# Editing a nanobody against an iron-only hydrogenase system regulator

A cysteine sits among the lysines and acidic side chains on one largely helical face of the iron-only hydrogenase system regulator from Eubacteriales. That face is our site, and the binder is a nanobody. Every structure and binding change here is computed by a model, and none is measured.

Target, possibly a single domain of the protein: MEYIIMAVAIEPRNISAPKVQEVLTKHGCIIKVRLGLHDVLDNECSKRGLVLLQLSGKKEEIETLRKDLESIDGVKVNIMTV

Starting nanobody: QVQLVESGGGLVQAGGSLRLSCAASGFTISDYPTHWYRQAPGKEREWVAAISSVRGLTHYADSVKGRFTISRDNAKNTVYLQMNSLKPEDTAVYYCNVRVLLSDGRREDYWGQGTQVTVSS

This is the structural model for those sequences.
């Protein structure tokens, strides 16, 4: 049993987070778990966001999600298998 | 009832062109990414191209990049694969594929029946 985990770092959050949310919604069928994380100092002034995803899908579905997210300015994506 | 139907396959000489269609019913195709796959006899299924539902972004396998173009017509609920400069190695059954969220919460992987593309030398 393996877990596919994707980390999505978003800066600037206020501009790019809505685009990220749209991508995640459209790819929702391969997202098993979504966990949004904020800096503990986060408030209306924070410009950073982090989303962790557990994915379940074909390699090409996961790659398409990654490429769509990376097309958004200020978004960085990393994938690991554990 | 979710259904995908491919069409537009046929026999074509090398260097020729074909346009495949993937007509969707029972769901809105623009809500989900659509993928094209192909499978030649005796070989494993191979990914070809994708159009994401977000901003119309497209992605291609290296073997077809520059020759194939994926597109979507939302009014017809249909995804297309324009195949130019066809080669004998493009010979395969082509399938469209969408993973859909059903009303009961299940996430199901749908495939069409496939359309045969044969490229003669």

Residues are numbered sequentially along each chain, without an antibody scheme. The cysteine, Cys29, initially touches the binder's CDR1 and CDR3 loops. CDR2 faces the target's helical residues Lys26 and Asp68, while framework residues meet its Lys58 and Glu60. Each candidate is compared with the parent sequence, the best design up to that point.

## 1. H35L and V54W

What happens with H35L in CDR1 and V54W in CDR2? The candidate is predicted to bind much more weakly and cannot be placed reliably. In the parent, His35 rests against the target's Glu61, and Val54 against its Val23 and Lys26. Leucine offers an acid no polar partner, and tryptophan needs far more room than valine, so either could be responsible.

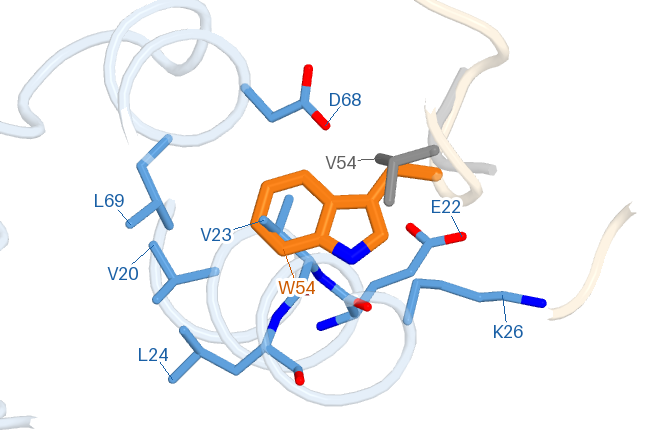
V54W laid onto the parent's pose near target Val23 and Lys26, with the old side chain gray, the new one orange and target residues blue. Dashes in these pictures mark polar contacts in a single prediction; a bond that most other predictions lack is treated as absent in the text.

## 2. D31T and V54W

And if V54W comes with D31T in CDR1? Now the prediction is tighter binding. Thr31 gives up aspartate's salt bridge to target Lys26, but Trp54 extends valine's contacts to the target's Glu22, Asp68 and Ile72 and hydrogen-bonds to Glu22. Binder Ser53 gains a hydrogen bond to the Lys26 backbone, while Pro33 eases away from target His27.

The broad indole ring plausibly helps by spanning neighbouring helices, though neither edit is tested alone. Since tryptophan can fit, suspicion for the previous result shifts toward Leu35. Both edits enter the parent sequence.

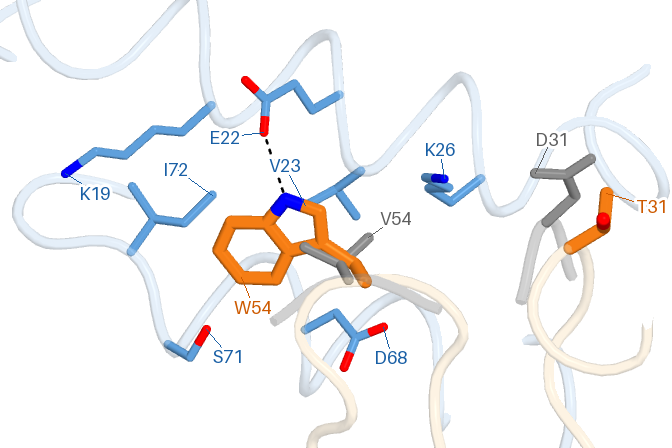
V54W and D31T, with target Glu22, Val23, Lys26, Asp68 and Ile72.

## 3. L101K

Does L101K in CDR3 make a difference? It is predicted to bind more tightly. Leucine and lysine alike only graze target Cys29, so the local contacts do not explain the gain. Binder Arg107, however, adds a hydrogen bond to the backbone of target Gly28, suggesting that the loop settles differently. Lys101 is carried forward.

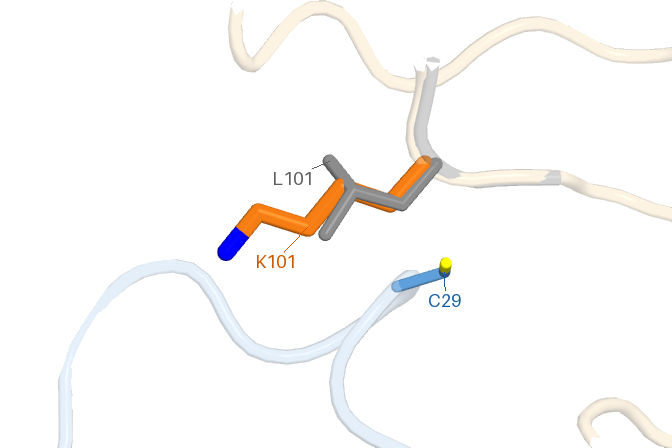
L101K beside target Cys29.

## 4. L57A and H59Y

How does CDR2 take L57A with H59Y? Predicted binding tightens. Ala57 gives up most of leucine's contact with target Asp68. Tyr59 keeps histidine's contacts with the target's Thr64 and Lys67 and its hydrogen bond to Asp68, and now also lies against Asp68 and bonds to its backbone. Binder His35 gains contact with target Glu60.

The smaller alanine may make room for the longer tyrosine, though their contributions cannot be separated. The parent sequence takes both.

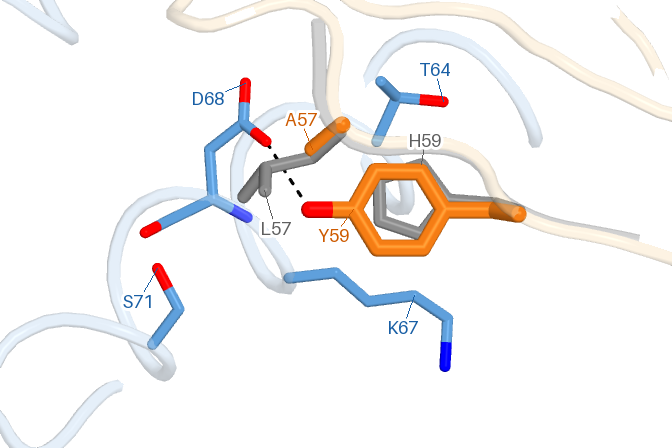
H59Y and L57A, with target Thr64, Lys67, Asp68 and Ser71.

## 5. P33L and S52L

What about leucines in CDR1 and CDR2, P33L and S52L? Much weaker binding is predicted, with no trustworthy pose. Pro33 only brushes the target's Lys26 and His27, whereas Ser52 hydrogen-bonds to its Asp68. Leucine cannot make that bond, and either edit may add unwelcome bulk.

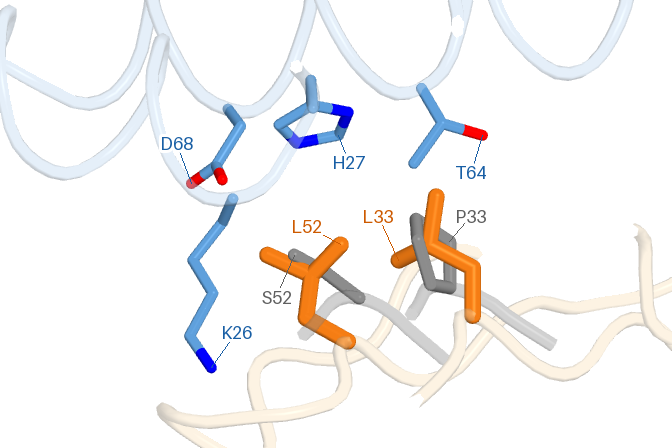
S52L and P33L, with target Lys26, His27, Thr64 and Asp68.

## 6. Y59R and R99Y

Suppose arginine and tyrosine trade places, through Y59R in CDR2 and R99Y in CDR3? The candidate is expected to bind far more weakly, and its position is uncertain. It removes the Tyr59 ring from target Asp68, along with Arg99, which touches target Cys29 and forms a salt bridge with Glu61. An arginine at 59 could pair with Asp68, but might be repelled by the adjacent Lys67.

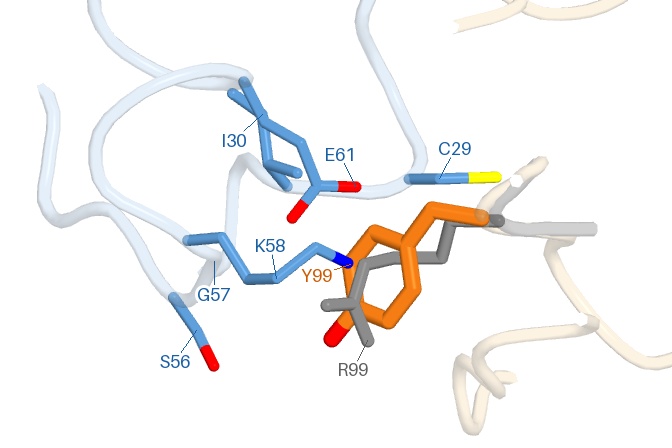
R99Y laid onto the parent's pose, near target Cys29, Lys58 and Glu61.

## 7. S52G

What does S52G do by itself in CDR2? Predicted binding becomes much weaker, and the model finds no dependable arrangement. Glycine adds no bulk, so crowding is an unlikely cause. The lost hydroxyl bond to target Asp68 is the natural explanation, perhaps compounded by a floppier loop.

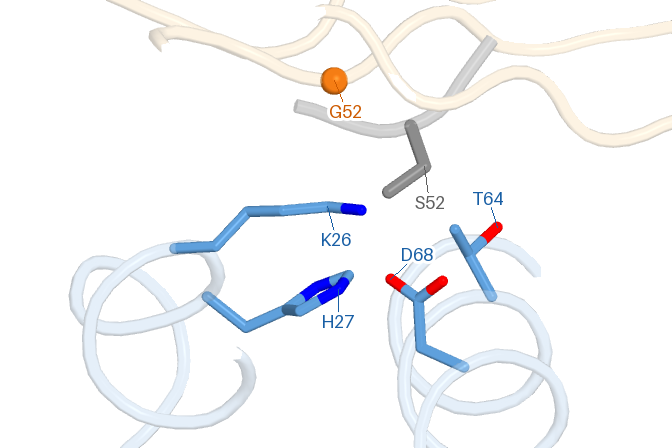
S52G, with target Lys26, His27, Thr64 and Asp68.

## 8. T31N and N97I

How do T31N in CDR1 and N97I in CDR3 fare? The pair is predicted to bind much more weakly, without a credible pose. Thr31 has little contact with target Lys26 to lose, but Asn97 hydrogen-bonds to target Lys58. Isoleucine cannot accept that bond, making it the likelier cause.

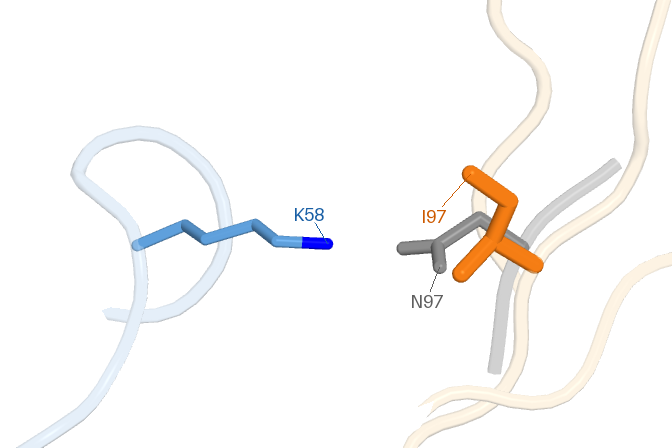
N97I beside target Lys58.

## 9. S53E

What comes of S53E in CDR2? The model predicts far weaker binding. One might expect glutamate to pair with target Lys26, yet Glu53 touches it without forming a salt bridge. Serine's hydrogen bond to the Lys26 backbone disappears, and binder Trp54 loses contact with that lysine too. A short hydroxyl side chain seems to allow a closer fit than a long acid.

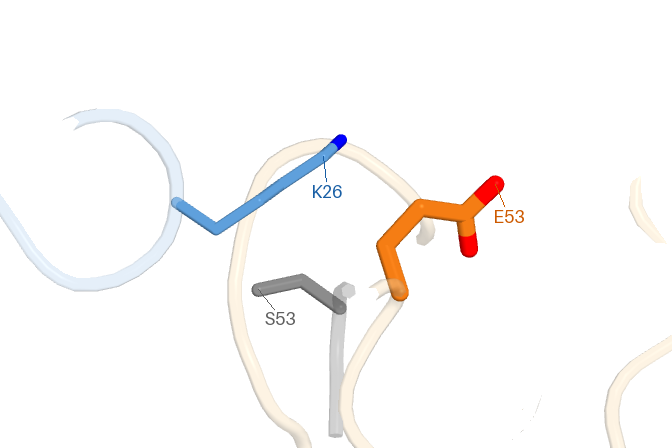
S53E beside target Lys26.

## 10. S52A and N97T

What of S52A in CDR2 with N97T in CDR3? This candidate is expected to bind much more weakly, and its pose is unresolved. Alanine keeps roughly serine's size but lacks the hydroxyl for target Asp68. Threonine is polar, yet may be too short to reach target Lys58 as asparagine does. Either loss could suffice.

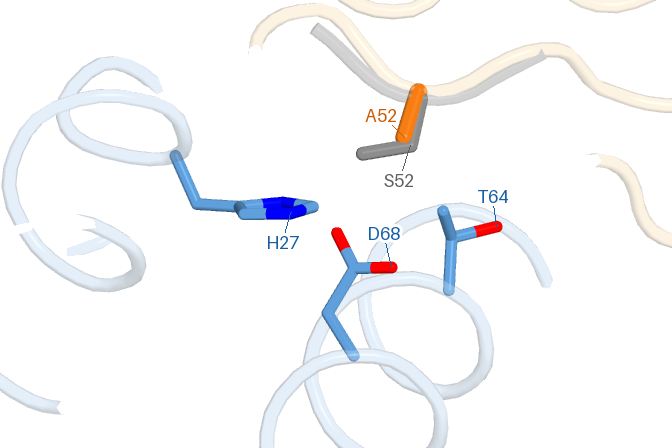
S52A laid onto the parent's pose, near target His27, Thr64 and Asp68.

## 11. W54V and R99Y

Where does W54V in CDR2 lead when joined by R99Y in CDR3? It leads to much weaker predicted binding and no reliable placement. Valine lacks tryptophan's reach and its hydrogen bond to target Glu22, while tyrosine cannot form a salt bridge with target Glu61. R99Y has now accompanied the same result with different partners, which makes it suspect without isolating it.

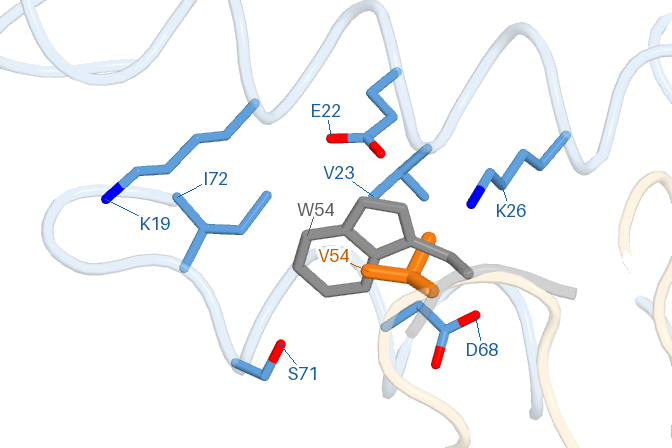
W54V, with target Glu22, Val23, Lys26, Asp68 and Ile72.

## 12. P33S

How does CDR1 respond to P33S alone? Predicted binding is essentially unchanged. Proline skims the target's Lys26 and His27, and serine skims its His27 and Thr64. The proline ring therefore seems dispensable, at least when its replacement is small. The parent sequence keeps Pro33.

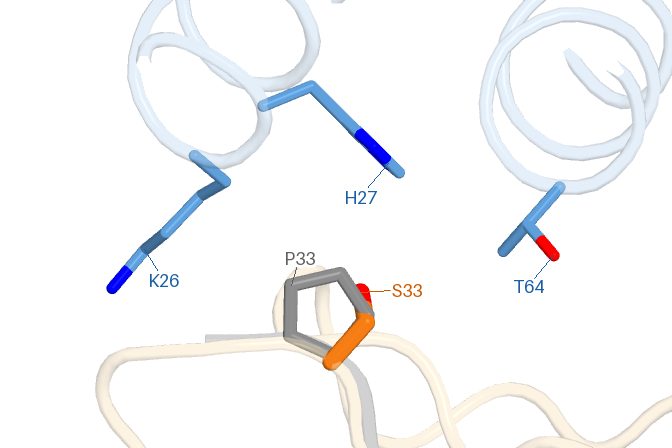
P33S, with target Lys26, His27 and Thr64.

## 13. Y32E and H35F

And Y32E with H35F, both in CDR1? The candidate is predicted to bind about as tightly as the parent. Glu32 loses most of tyrosine's contact with target Cys29, while Phe35 keeps histidine's contacts with the target's Glu60 and Glu61 and adds Thr64. The effects may cancel, or both may be small.

Phenylalanine is nonpolar, so any trouble with Leu35 earlier more likely concerns shape than polarity. Neither edit is kept.

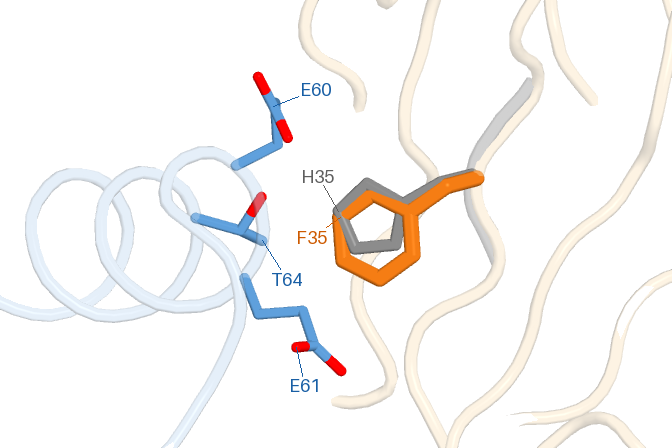
H35F, with target Glu60, Glu61 and Thr64.

## 14. W54V and Y59H

What if W54V and Y59H restore those starting CDR2 residues? The candidate is predicted to bind more weakly. Val54 loses the hydrogen bond to target Glu22 and the contacts with Asp68 and Ile72. His59 still bonds to target Asp68, but no longer to its backbone, and leaves Thr64.

Binder Ser53 also loses its bond to the Lys26 backbone. Binder Arg55 moves from the like-charged target Lys19 into a salt bridge with Glu22, apparently too little to compensate. The result supports Trp54 and Tyr59 as a pair.

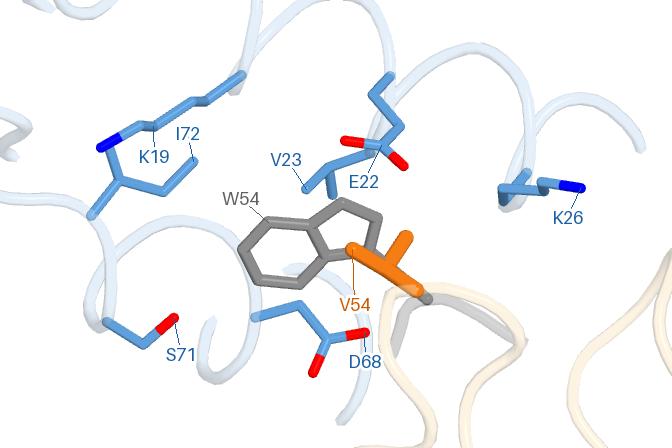
W54V, with target Lys19, Glu22, Val23, Lys26, Asp68 and Ile72.

## 15. S52D and S53D

What follows from adjacent aspartates in CDR2, S52D and S53D? Predicted binding is far weaker, and the pose is in doubt. The serines hydrogen-bond to the target's Asp68 and Lys26 backbone, respectively. A charged aspartate cannot donate such bonds, and at 52 it would face another negative charge.

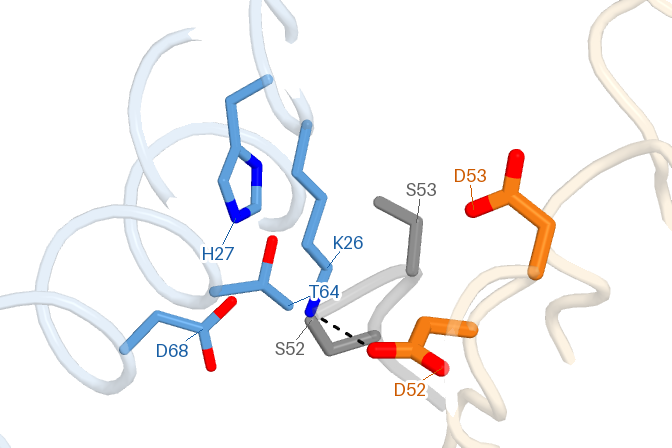
S52D and S53D, with target Lys26, His27, Thr64 and Asp68.

## 16. P33Y and W54K

How about P33Y in CDR1 with W54K in CDR2? The model expects much weaker binding and cannot settle on a pose. Lysine might pair with target Glu22, but cannot reproduce tryptophan's flat surface over Val23 and Ile72. Tyrosine may also crowd target His27, which proline only grazes. The blame cannot be divided.

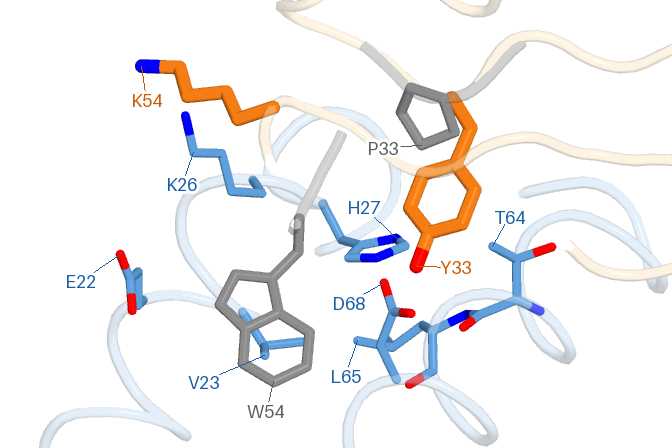
W54K and P33Y laid onto the parent's pose, near target Glu22, Val23, Lys26, His27 and Asp68.

## 17. Y59W and R107W

What do Y59W in CDR2 and R107W in CDR3 bring? They bring much weaker predicted binding, with no convincing placement. Trp59 remains aromatic but lacks tyrosine's hydroxyl for target Asp68. Arg107 lies against target Cys29 and hydrogen-bonds to the backbone of Gly28 and Ile31, an arrangement a rigid indole probably cannot copy.

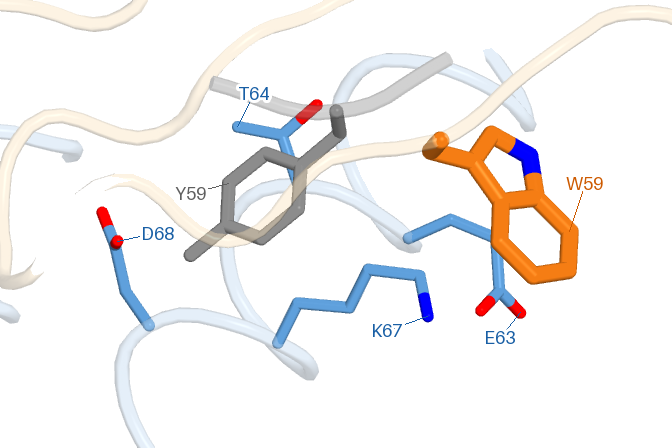
Y59W, with target Glu63, Thr64, Lys67 and Asp68.

## 18. A50Y and Y59D

What happens in CDR2 with A50Y and Y59D? The candidate is predicted to bind far more weakly and has no secure pose. Ala50 only just reaches target Thr64, and a tyrosine may not fit there. Asp59 replaces the ring that bonds to target Asp68 with a short acid likely to repel it.

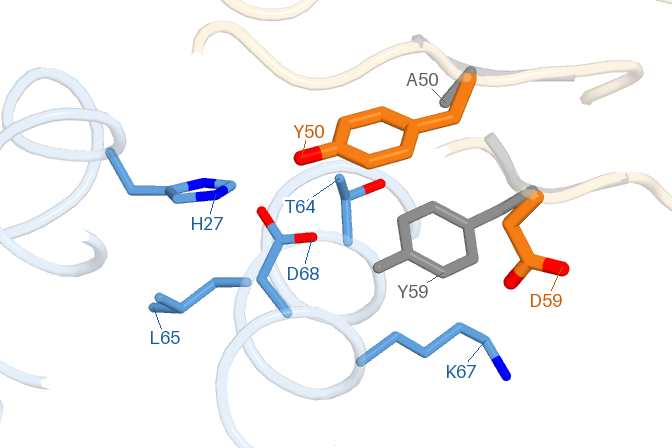
Y59D and A50Y laid onto the parent's pose, near target Thr64, Lys67 and Asp68.

## 19. A57H and R99V

How does A57H in CDR2 combine with R99V in CDR3? Weaker binding is predicted. His57 gains a hydrogen bond to target Asp68, which alanine scarcely reaches. Val99 removes arginine's like charge near target Lys58, but also loses the salt bridge to Glu61 and most contact with Cys29. Those losses probably outweigh the gains, so the parent sequence stands.

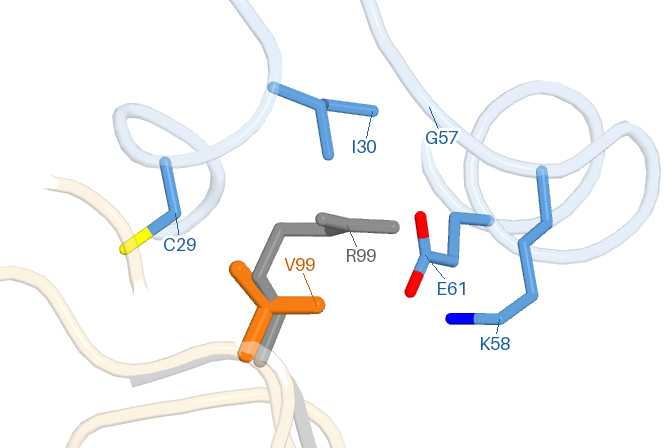
R99V, with target Cys29, Lys58 and Glu61.

## What this target wants from a binder

The best design is candidate 4, carrying D31T, V54W, L57A, H59Y and L101K. It is predicted to bind much more tightly than the starting nanobody, with a confidently modelled interface.

Final nanobody: QVQLVESGGGLVQAGGSLRLSCAASGFTISTYPTHWYRQAPGKEREWVAAISSWRGATYYADSVKGRFTISRDNAKNTVYLQMNSLKPEDTAVYYCNVRVKLSDGRREDYWGQGTQVTVSS

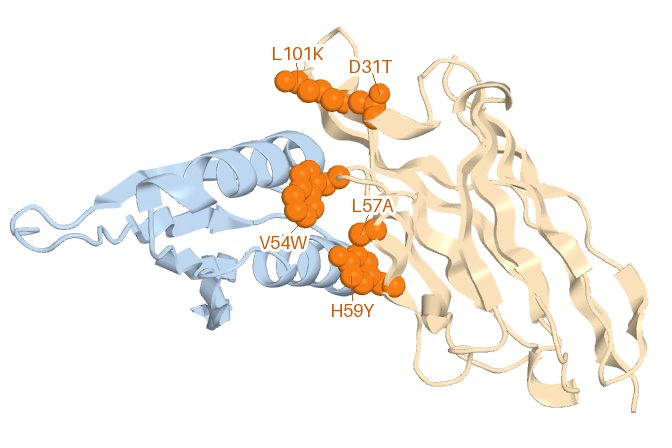
The whole final complex, with the target pale blue, the binder pale orange and side chains that differ from the start as orange spheres.

The predictions favor a CDR2 that combines small hydrogen-bond donors with broad rings. The clearest evidence is for Ser52 at target Asp68 and Ser53 at the Lys26 backbone, each tested alone. Beside them, the favored design has Trp54 spanning the target's Glu22, Val23 and Ile72, and Tyr59 lying along its Thr64, Lys67 and Asp68.

In CDR3, the predictions favor polar and charged side chains: Asn97 for target Lys58, Arg99 for Glu61, and Arg107 for the backbone around Cys29, though these were only changed alongside other edits. Lys101 helps, apparently indirectly. Binder Tyr37, Trp47, Asp109 and Trp111 complete the contact with the target's Lys58 and Glu60, but remain untested.

There is some freedom in CDR1, where 33 accepts proline or serine and 35 appears to accept either histidine or phenylalanine. The predictions argue against removing the hydroxyl at 52 or placing acids at 52, 53 or 59, and more tentatively against bulk at 33 or 50 and losing the arginine at 99. An opposite charge nearby is not reason enough to give up a well-placed hydrogen bond.